Tuning a minibinder against A-kinase anchor protein 6-like

The target was A-kinase anchor protein 6-like from birds (Neognathae), in a sequence that may cover just one domain: EFVSKLDELIHWLNEAMETTENWTPPKAETDSLKLYLETHLSFKLNVDSHCALKEAVVEEGRQLLELIVSQKSGLKDMLQMIASQWKELQRQIKRQHSWILRALDIIKAEILATDVSAEDEEGTGSPK

The starting design was a 63-residue minibinder: SEEKERMIRKISSLIRFVRRFMKQIKKQLKEGGSEDARFKRELLRKLKEFLKVLLKVRKKMKQ

Predicted complex (target, then binder):
Amino acid sequence: EFVSKLDELIHWLNEAMETTENWTPPKAETDSLKLYLETHLSFKLNVDSHCALKEAVVEEGRQLLELIVSQKSGLKDMLQMIASQWKELQRQIKRQHSWILRALDIIKAEILATDVSAEDEEGTGSPK
Amino acid sequence: SEEKERMIRKISSLIRFVRRFMKQIKKQLKEGGSEDARFKRELLRKLKEFLKVLLKVRKKMKQ
Repeated sequence: EFVSKLDELIHWLNEAMETTENWTPPKAETDSLKLYLETHLSFKLNVDSHCALKEAVVEEGRQLLELIVSQKSGLKDMLQMIASQWKELQRQIKRQHSWILRALDIIKAEILATDVSAEDEEGTGSPK
Repeated sequence: SEEKERMIRKISSLIRFVRRFMKQIKKQLKEGGSEDARFKRELLRKLKEFLKVLLKVRKKMKQ
């Protein structure tokens, strides 16, 4: 039933939004990035698994609003909140994308810098 | 040295993680339907480059 779906989605969405409130960029350190990546993908899979529920609630809610002529703003407000929170959730995930990619680049550069230092003496005979 | 062997172990662990993670991402991309497919492709590309670097550095450390 619609009310059951709505309740499930709102409870899940509240928990998802609370999870994102504490997000910080990963440290550019290998063990930290590994855990961050695993957590990120797990969270994203959970969000994706709720996409069908969100689409069903939004469409069924929109259809109910068309049948309700009076100012039943409670349902409209809930649907607007869901749309807003879903959009913000996607924005936060996208911020994590940028943080992950940057951290990986930093770690790669640090490892390459170590390799360049070891290579610095090649062909010149300079001491290390 | 003890530090050099420790670094080799860390790099080897990271290589195993990167390979496992890339396999997982490739599987997710083949199953389709992901809204973040662009991110996953970019991440996969960067992880491939990272793996090449890790293998090169580990080989040099073992010489």

The site lay along two helical stretches of the target, roughly Thr30 to Asp48 and Gln90 to Glu119, where leucines and isoleucines sit among charged side chains. Every structure and binding effect described here came from a computer prediction, and none from a laboratory test.

Each round mutated the best design so far, called the reference, and mutations were carried forward only if the variant beat it. The first reference was the starting design, which could not be placed on the target with confidence.

Round 1 made L14Y/V57K, in the binder's first and second helices respectively, where there were no reliable contacts to start from. Given this pair, the binder was predicted to bind far better, and it became the reference. Tyr14 rested against the target's Thr30 and Asp31, while Lys57 formed a salt bridge with the target's Asp115. Polar groups plausibly suited these polar ends of the site, though neither mutation could be credited alone.

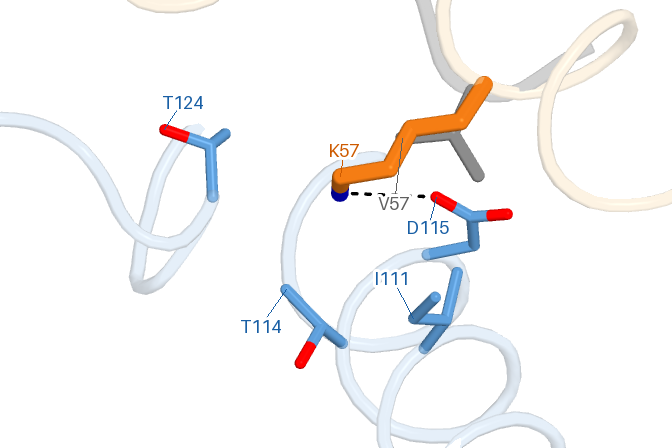
V57K, with the old side chain in gray, the new one in orange, and the target's Ile111, Thr114, Asp115 and Thr124 in blue. Throughout, dashed lines are the polar contacts of just the one model drawn; only those that persist from model to model count as bonds in the text.

Round 2 tried F39W/F50W in the second helix. Phe39 had touched the target's His97 and Leu101, and Phe50 its Leu104, Ile107, Lys108 and Ile111. The pair tended to worsen predicted binding. Trp39 added the target's His40 and Ile100 and a hydrogen bond to the His97 backbone, while Trp50 traded the target's Lys108 for Thr30. These contacts did not readily explain the loss.

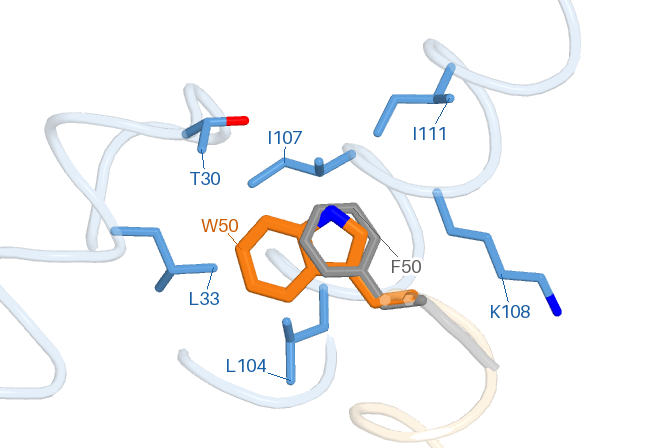
F50W with the target's Thr30, Leu104, Ile107, Lys108 and Ile111.

Round 3 made D36T in the binder's loop, where Asp36 had a salt bridge with the target's Lys44. Edited this way, the binder was expected to bind far less strongly. It could no longer be docked reliably, suggesting that a negative charge near Lys44 helped to position it.

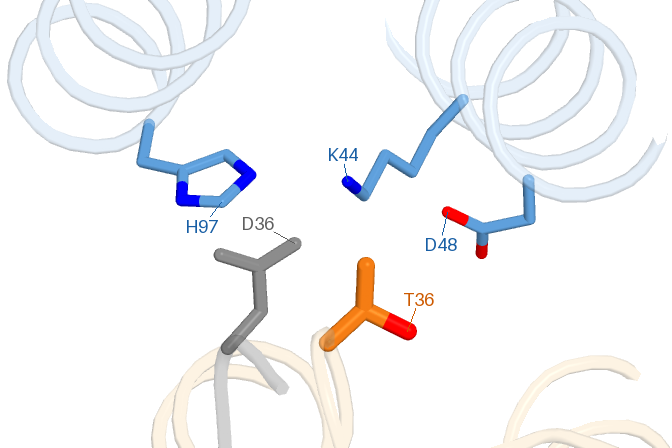
D36T near the target's Lys44, Asp48 and His97.

Round 4 tested F17Y/E42N. Phe17, in the first helix, had lain against the target's Lys34 and Leu37, and Glu42, in the second, against its Leu101. With both applied, modelled binding was greatly reduced. No trustworthy complex remained to inspect. A poorly accommodated hydroxyl or the shorter reach of asparagine could have been responsible.

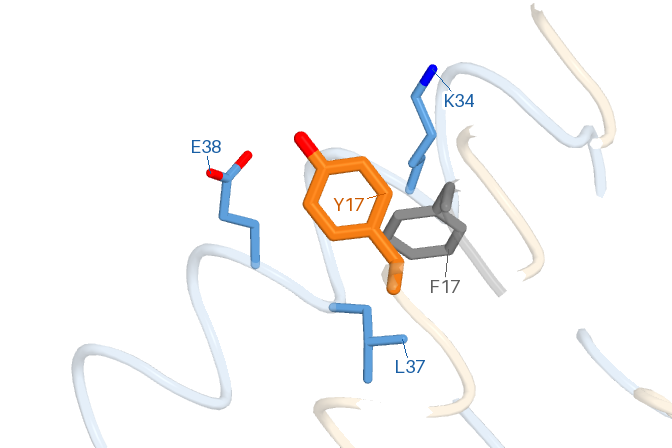
F17Y beside the target's Lys34, Leu37 and Glu38.

Round 5 made F39I, removing the ring that met the target's His97 and Leu101. Given isoleucine here, the binder was predicted to bind far worse. Its placement became uncertain, so being hydrophobic was apparently not enough. A short, branched side chain probably could not cover the surface as phenylalanine did.

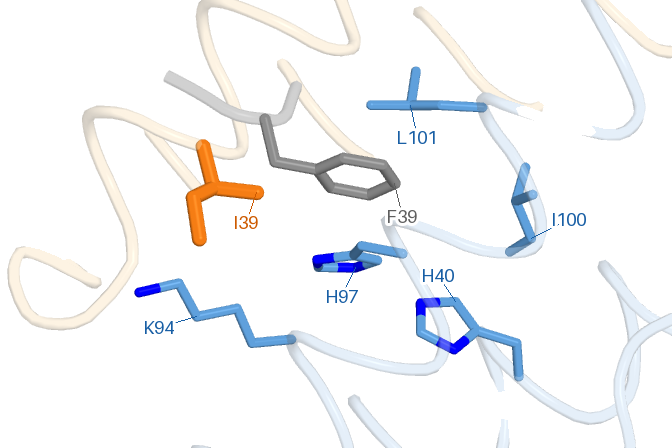
F39I with the target's His40, His97, Ile100 and Leu101.

Round 6 tried E35D in the loop, where Glu35 had no lasting contact with the target. This mutation improved computed binding by a wide margin and joined the reference. Asp35 took over the salt bridge to the target's Lys44 from the binder's Asp36, despite lying near the target's negative Asp48. The shorter, less flexible side chain may have held its charge in a better position.

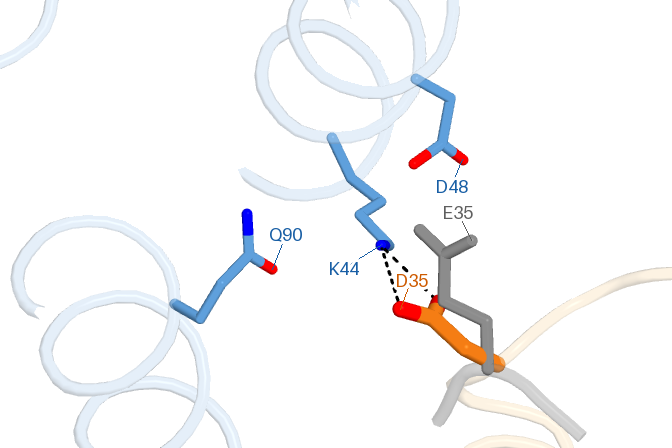
E35D near the target's Lys44, Asp48 and Gln90.

Round 7 made Y14D/L43A. Tyr14 had touched the target's Thr30 and hydrogen-bonded to its Asp31, while Leu43, in the second helix, met the target's Leu37 and Leu101. So edited, the binder was expected to bind about as strongly, and the reference stood. Asp14 kept the Thr30 contact but sat near the like charge of Asp31, and Ala43 only grazed the target's Leu101 and Leu104. The binder's Phe50 lost some packing, while its Lys10 and Arg20 gained salt bridges to the target's Asp31 and Glu38. Gains and losses may have cancelled.

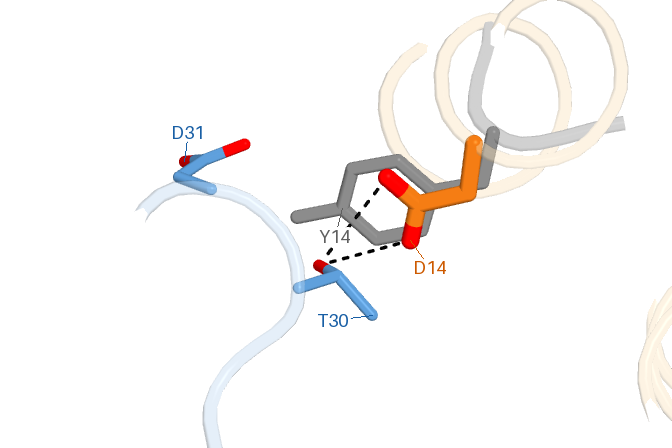
Y14D beside the target's Thr30 and Asp31.

Round 8 tested D35L/E49D. Asp35 had paired with the target's Lys44, and Glu49, in the second helix, with its Lys108. With these applied, predicted binding fell sharply. Both salt bridges gave way to glancing contacts. Leucine has no charge to offer, and aspartate was probably too short at position 49, but their shares of the loss could not be separated.

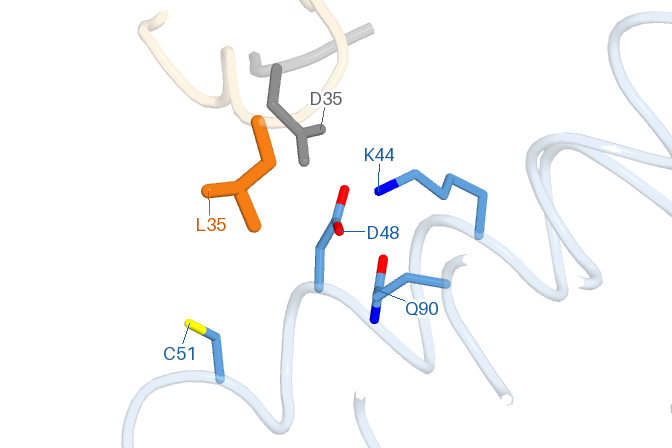
D35L near the target's Lys44, Asp48, Cys51 and Gln90.

Round 9 made Q24N in the first helix, where Gln24 brushed the target's Leu41. Given this mutation, the binder was predicted to bind much as before, so it was not kept. Asn24 brushed the same leucine, and so light a contact seemed indifferent to the shortening.

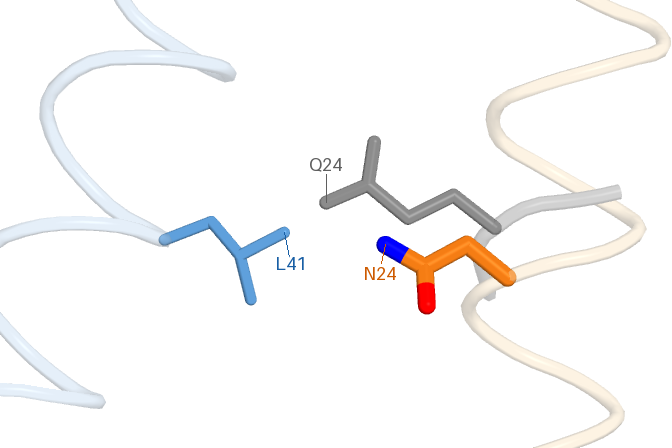
Q24N beside the target's Leu41.

Round 10 tried K46L in the second helix. Lys46 had stretched across the target's Leu101 and Leu104 and formed a salt bridge with its Asp105. The mutation made modelled binding far worse. Leu46 touched the same residues but could not pair with the aspartate, which pointed to the lost salt bridge as the cause.

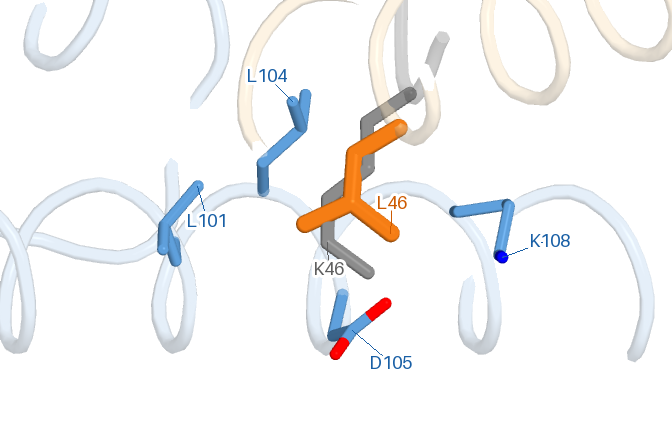
K46L with the target's Leu101, Leu104, Asp105 and Lys108.

Round 11 made D35W/F39Y. Asp35 had paired with the target's Lys44, and Phe39 had nestled against its His97, Ile100 and Leu101. Edited this way, the binder was expected to bind far less strongly. No dependable binding position emerged. Losing the loop's salt bridge was a plausible cause, though the added bulk or hydroxyl might also have hurt.

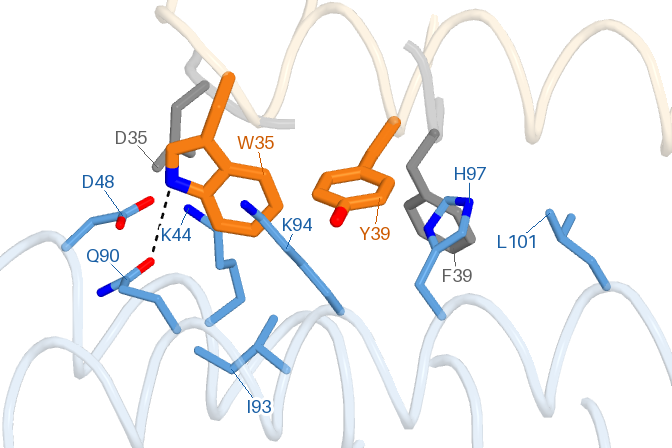
D35W/F39Y with the target's Lys44, Asp48, His97 and Leu101.

Round 12 tested L43F, at the binder's contact with the target's Leu37 and Leu101. With phenylalanine in place, computed binding was greatly reduced. The complex could not be modelled with confidence, perhaps because the ring was too bulky to fit between those leucines.

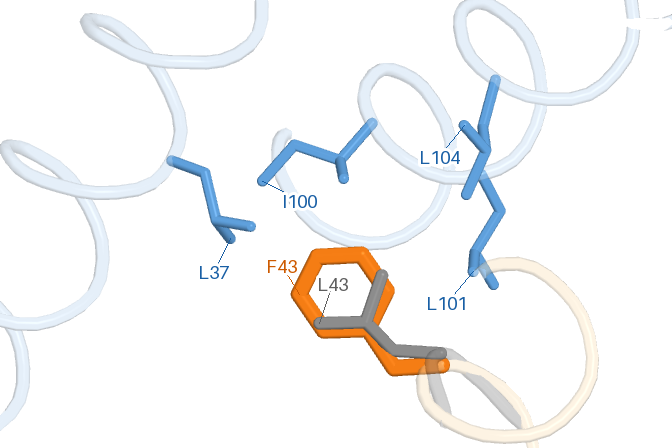
L43F laid onto the reference's pose, with the target's Leu37, Ile100, Leu101 and Leu104.

Round 13 made F21H/E49Q. Phe21, in the first helix, had covered the target's Lys34, Leu37, Glu38 and Leu41, and Glu49 had paired with its Lys108. Given both mutations, the binder was predicted to bind worse. His21 reached only Glu38 and Leu41, and Gln49 made a hydrogen bond in place of the salt bridge. A new bridge from the binder's Arg20 to the target's Glu38 apparently did not make up the difference.

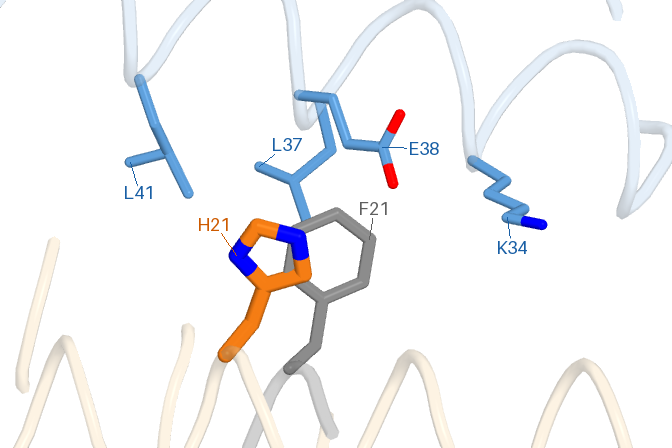
F21H with the target's Lys34, Leu37, Glu38 and Leu41.

Round 14 tried F21R/V53Y, replacing that same ring along with Val53, which had touched the target's Lys108, Ile111 and Leu112 from the second helix. The pair tended to worsen predicted binding. Arg21 formed a salt bridge with the target's Glu38 but left its Lys34 and Leu41, and Tyr53 kept only Ile111. The binder's Lys46 and Phe50 also lost contacts, so poorer packing may have outweighed the new charge pair.

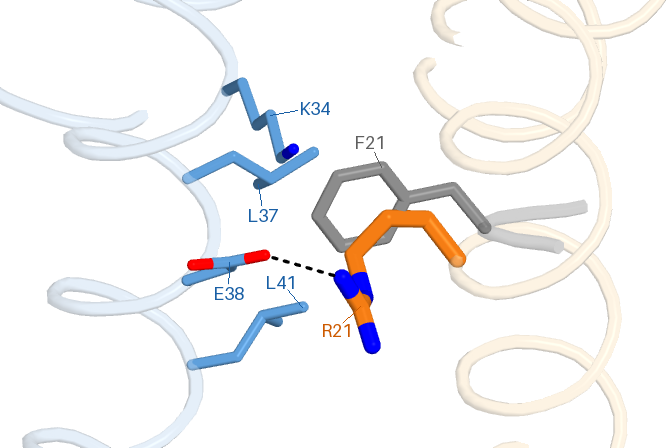
F21R with the target's Lys34, Leu37, Glu38 and Leu41.

Round 15 made K4R/Y14D in the first helix. Lys4 had no stable target contact, while Tyr14 still met the target's Thr30 and Asp31. So edited, the binder was expected to bind more strongly, and it became the reference. Arg4 found no steady partner either. Asp14 formed a salt bridge with the target's Lys34, and the binder's Lys10 with the target's Asp31, although each also lay near a like charge and the binder's Lys57 lost its bridge. These complementary pairs were the likeliest source of the gain, but Y14D was never tested alone.

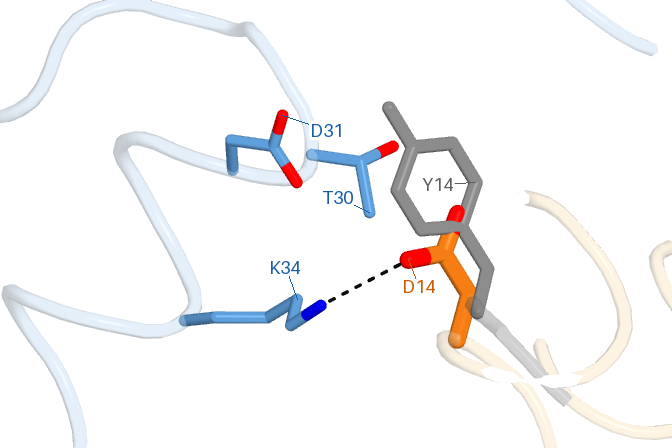
Y14D beside the target's Thr30, Asp31 and Lys34.

Round 16 tested K46E, reversing the charge of the residue that crossed the target's Leu101 and Leu104 and paired with its Asp105. With this applied, predicted binding was roughly maintained, and the reference stayed. Glu46 lost that packing and sat near the like charge of Asp105, but formed a salt bridge with the target's Lys108. Having a charged partner may have been what set both lysine and glutamate apart from leucine.

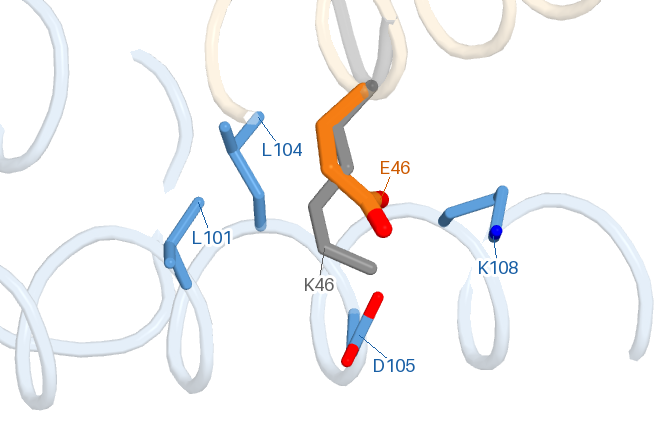
K46E with the target's Leu101, Leu104, Asp105 and Lys108.

Round 17 made F21M/F50W. In this reference Phe21 touched the target's Leu37 and Leu41, and Phe50 its Leu104, Ile107, Lys108 and Ile111. Given the pair, the binder was predicted to bind about the same, and neither mutation was kept. Met21 retained Leu37, and Trp50 met the target's Thr30, Leu104 and Ile107. Other large nonpolar side chains seemed tolerable, though the contacts, which also thinned elsewhere, did not show why.

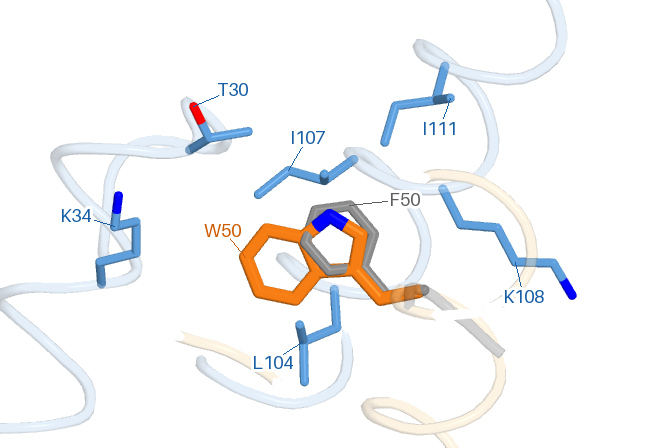
F50W with the target's Thr30, Lys34, Leu104, Ile107, Lys108 and Ile111.

Round 18 tried D35E/F39Y, again altering the partner of the target's Lys44 and the ring against its His97, Ile100 and Leu101. The pair made computed binding far worse. Glu35 had no lasting contact, and Tyr39 kept only His97. Undoing the mutation from round 6 might have been enough by itself, leaving the tyrosine's part uncertain.

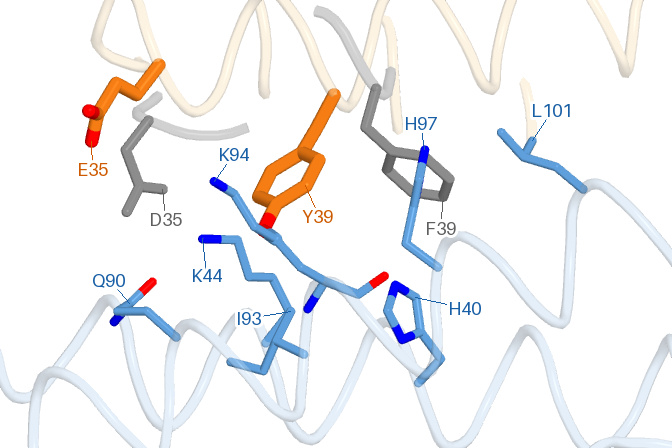
D35E/F39Y with the target's His40, Lys44, His97 and Leu101.

Round 19 made L43N/E49D. Leu43 had sat against the target's Leu37 and Leu101, while Glu49 now only skimmed its Lys108. Edited this way, the binder was expected to bind far less strongly. It shifted on the target, with Asn43 hydrogen-bonding to the target's His97 and the loop losing its bridge to the target's Lys44. Asp49 still skimmed Lys108, so placing polar asparagine on a hydrophobic patch was the likelier cause.

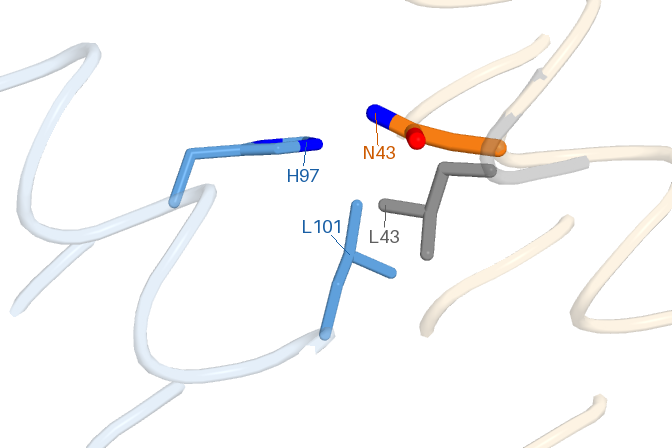
L43N with the target's His97 and Leu101, the old binder laid onto the new pose.

The best design overall came from round 15. It differed from the start by K4R/L14D/E35D/V57K, had a confidently modelled interface, and was predicted to bind far better: SEERERMIRKISSDIRFVRRFMKQIKKQLKEGGSDDARFKRELLRKLKEFLKVLLKKRKKMKQ

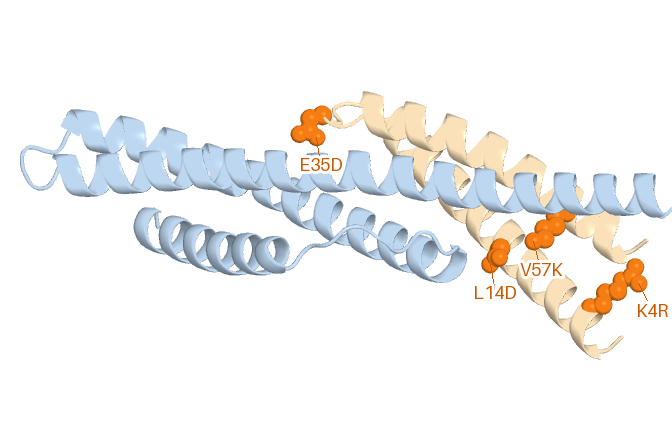
The whole final complex, with the target in pale blue, the binder in pale orange, and side chains that differ from the start as orange spheres.

Against this target, the predictions favored a hydrophobic center with well-placed charges around it. In the center, the binder's Phe39 covered the target's His97, Ile100 and Leu101, and its mid-sized Leu43 spanned the target's Leu37 and Leu101. The binder's Leu47, Phe50 and Val53 continued the strip along the target from Leu104 to Leu112, while its Phe17 and Phe21 covered the target from Lys34 to Leu41. Methionine at 21 and tryptophan at 50 were tolerated together.

Around that center, the predictions favored a loop aspartate facing the target's Lys44, best at binder position 35, and a charged residue at 46 able to reach the target's Asp105 or Lys108. The best design also matched its Lys10 and Asp14 to the target's Asp31 and Lys34, and its Lys60 to the target's Glu119.

The clearest things to avoid, by prediction, were leaving the target's Lys44 without an acidic partner, and giving the binder isoleucine at 39, phenylalanine at 43 or leucine at 46. Polar residues at 21 or 43, tyrosine at 17 or 53, and larger rings at 39 also fared poorly, though these were only ever tried alongside another mutation.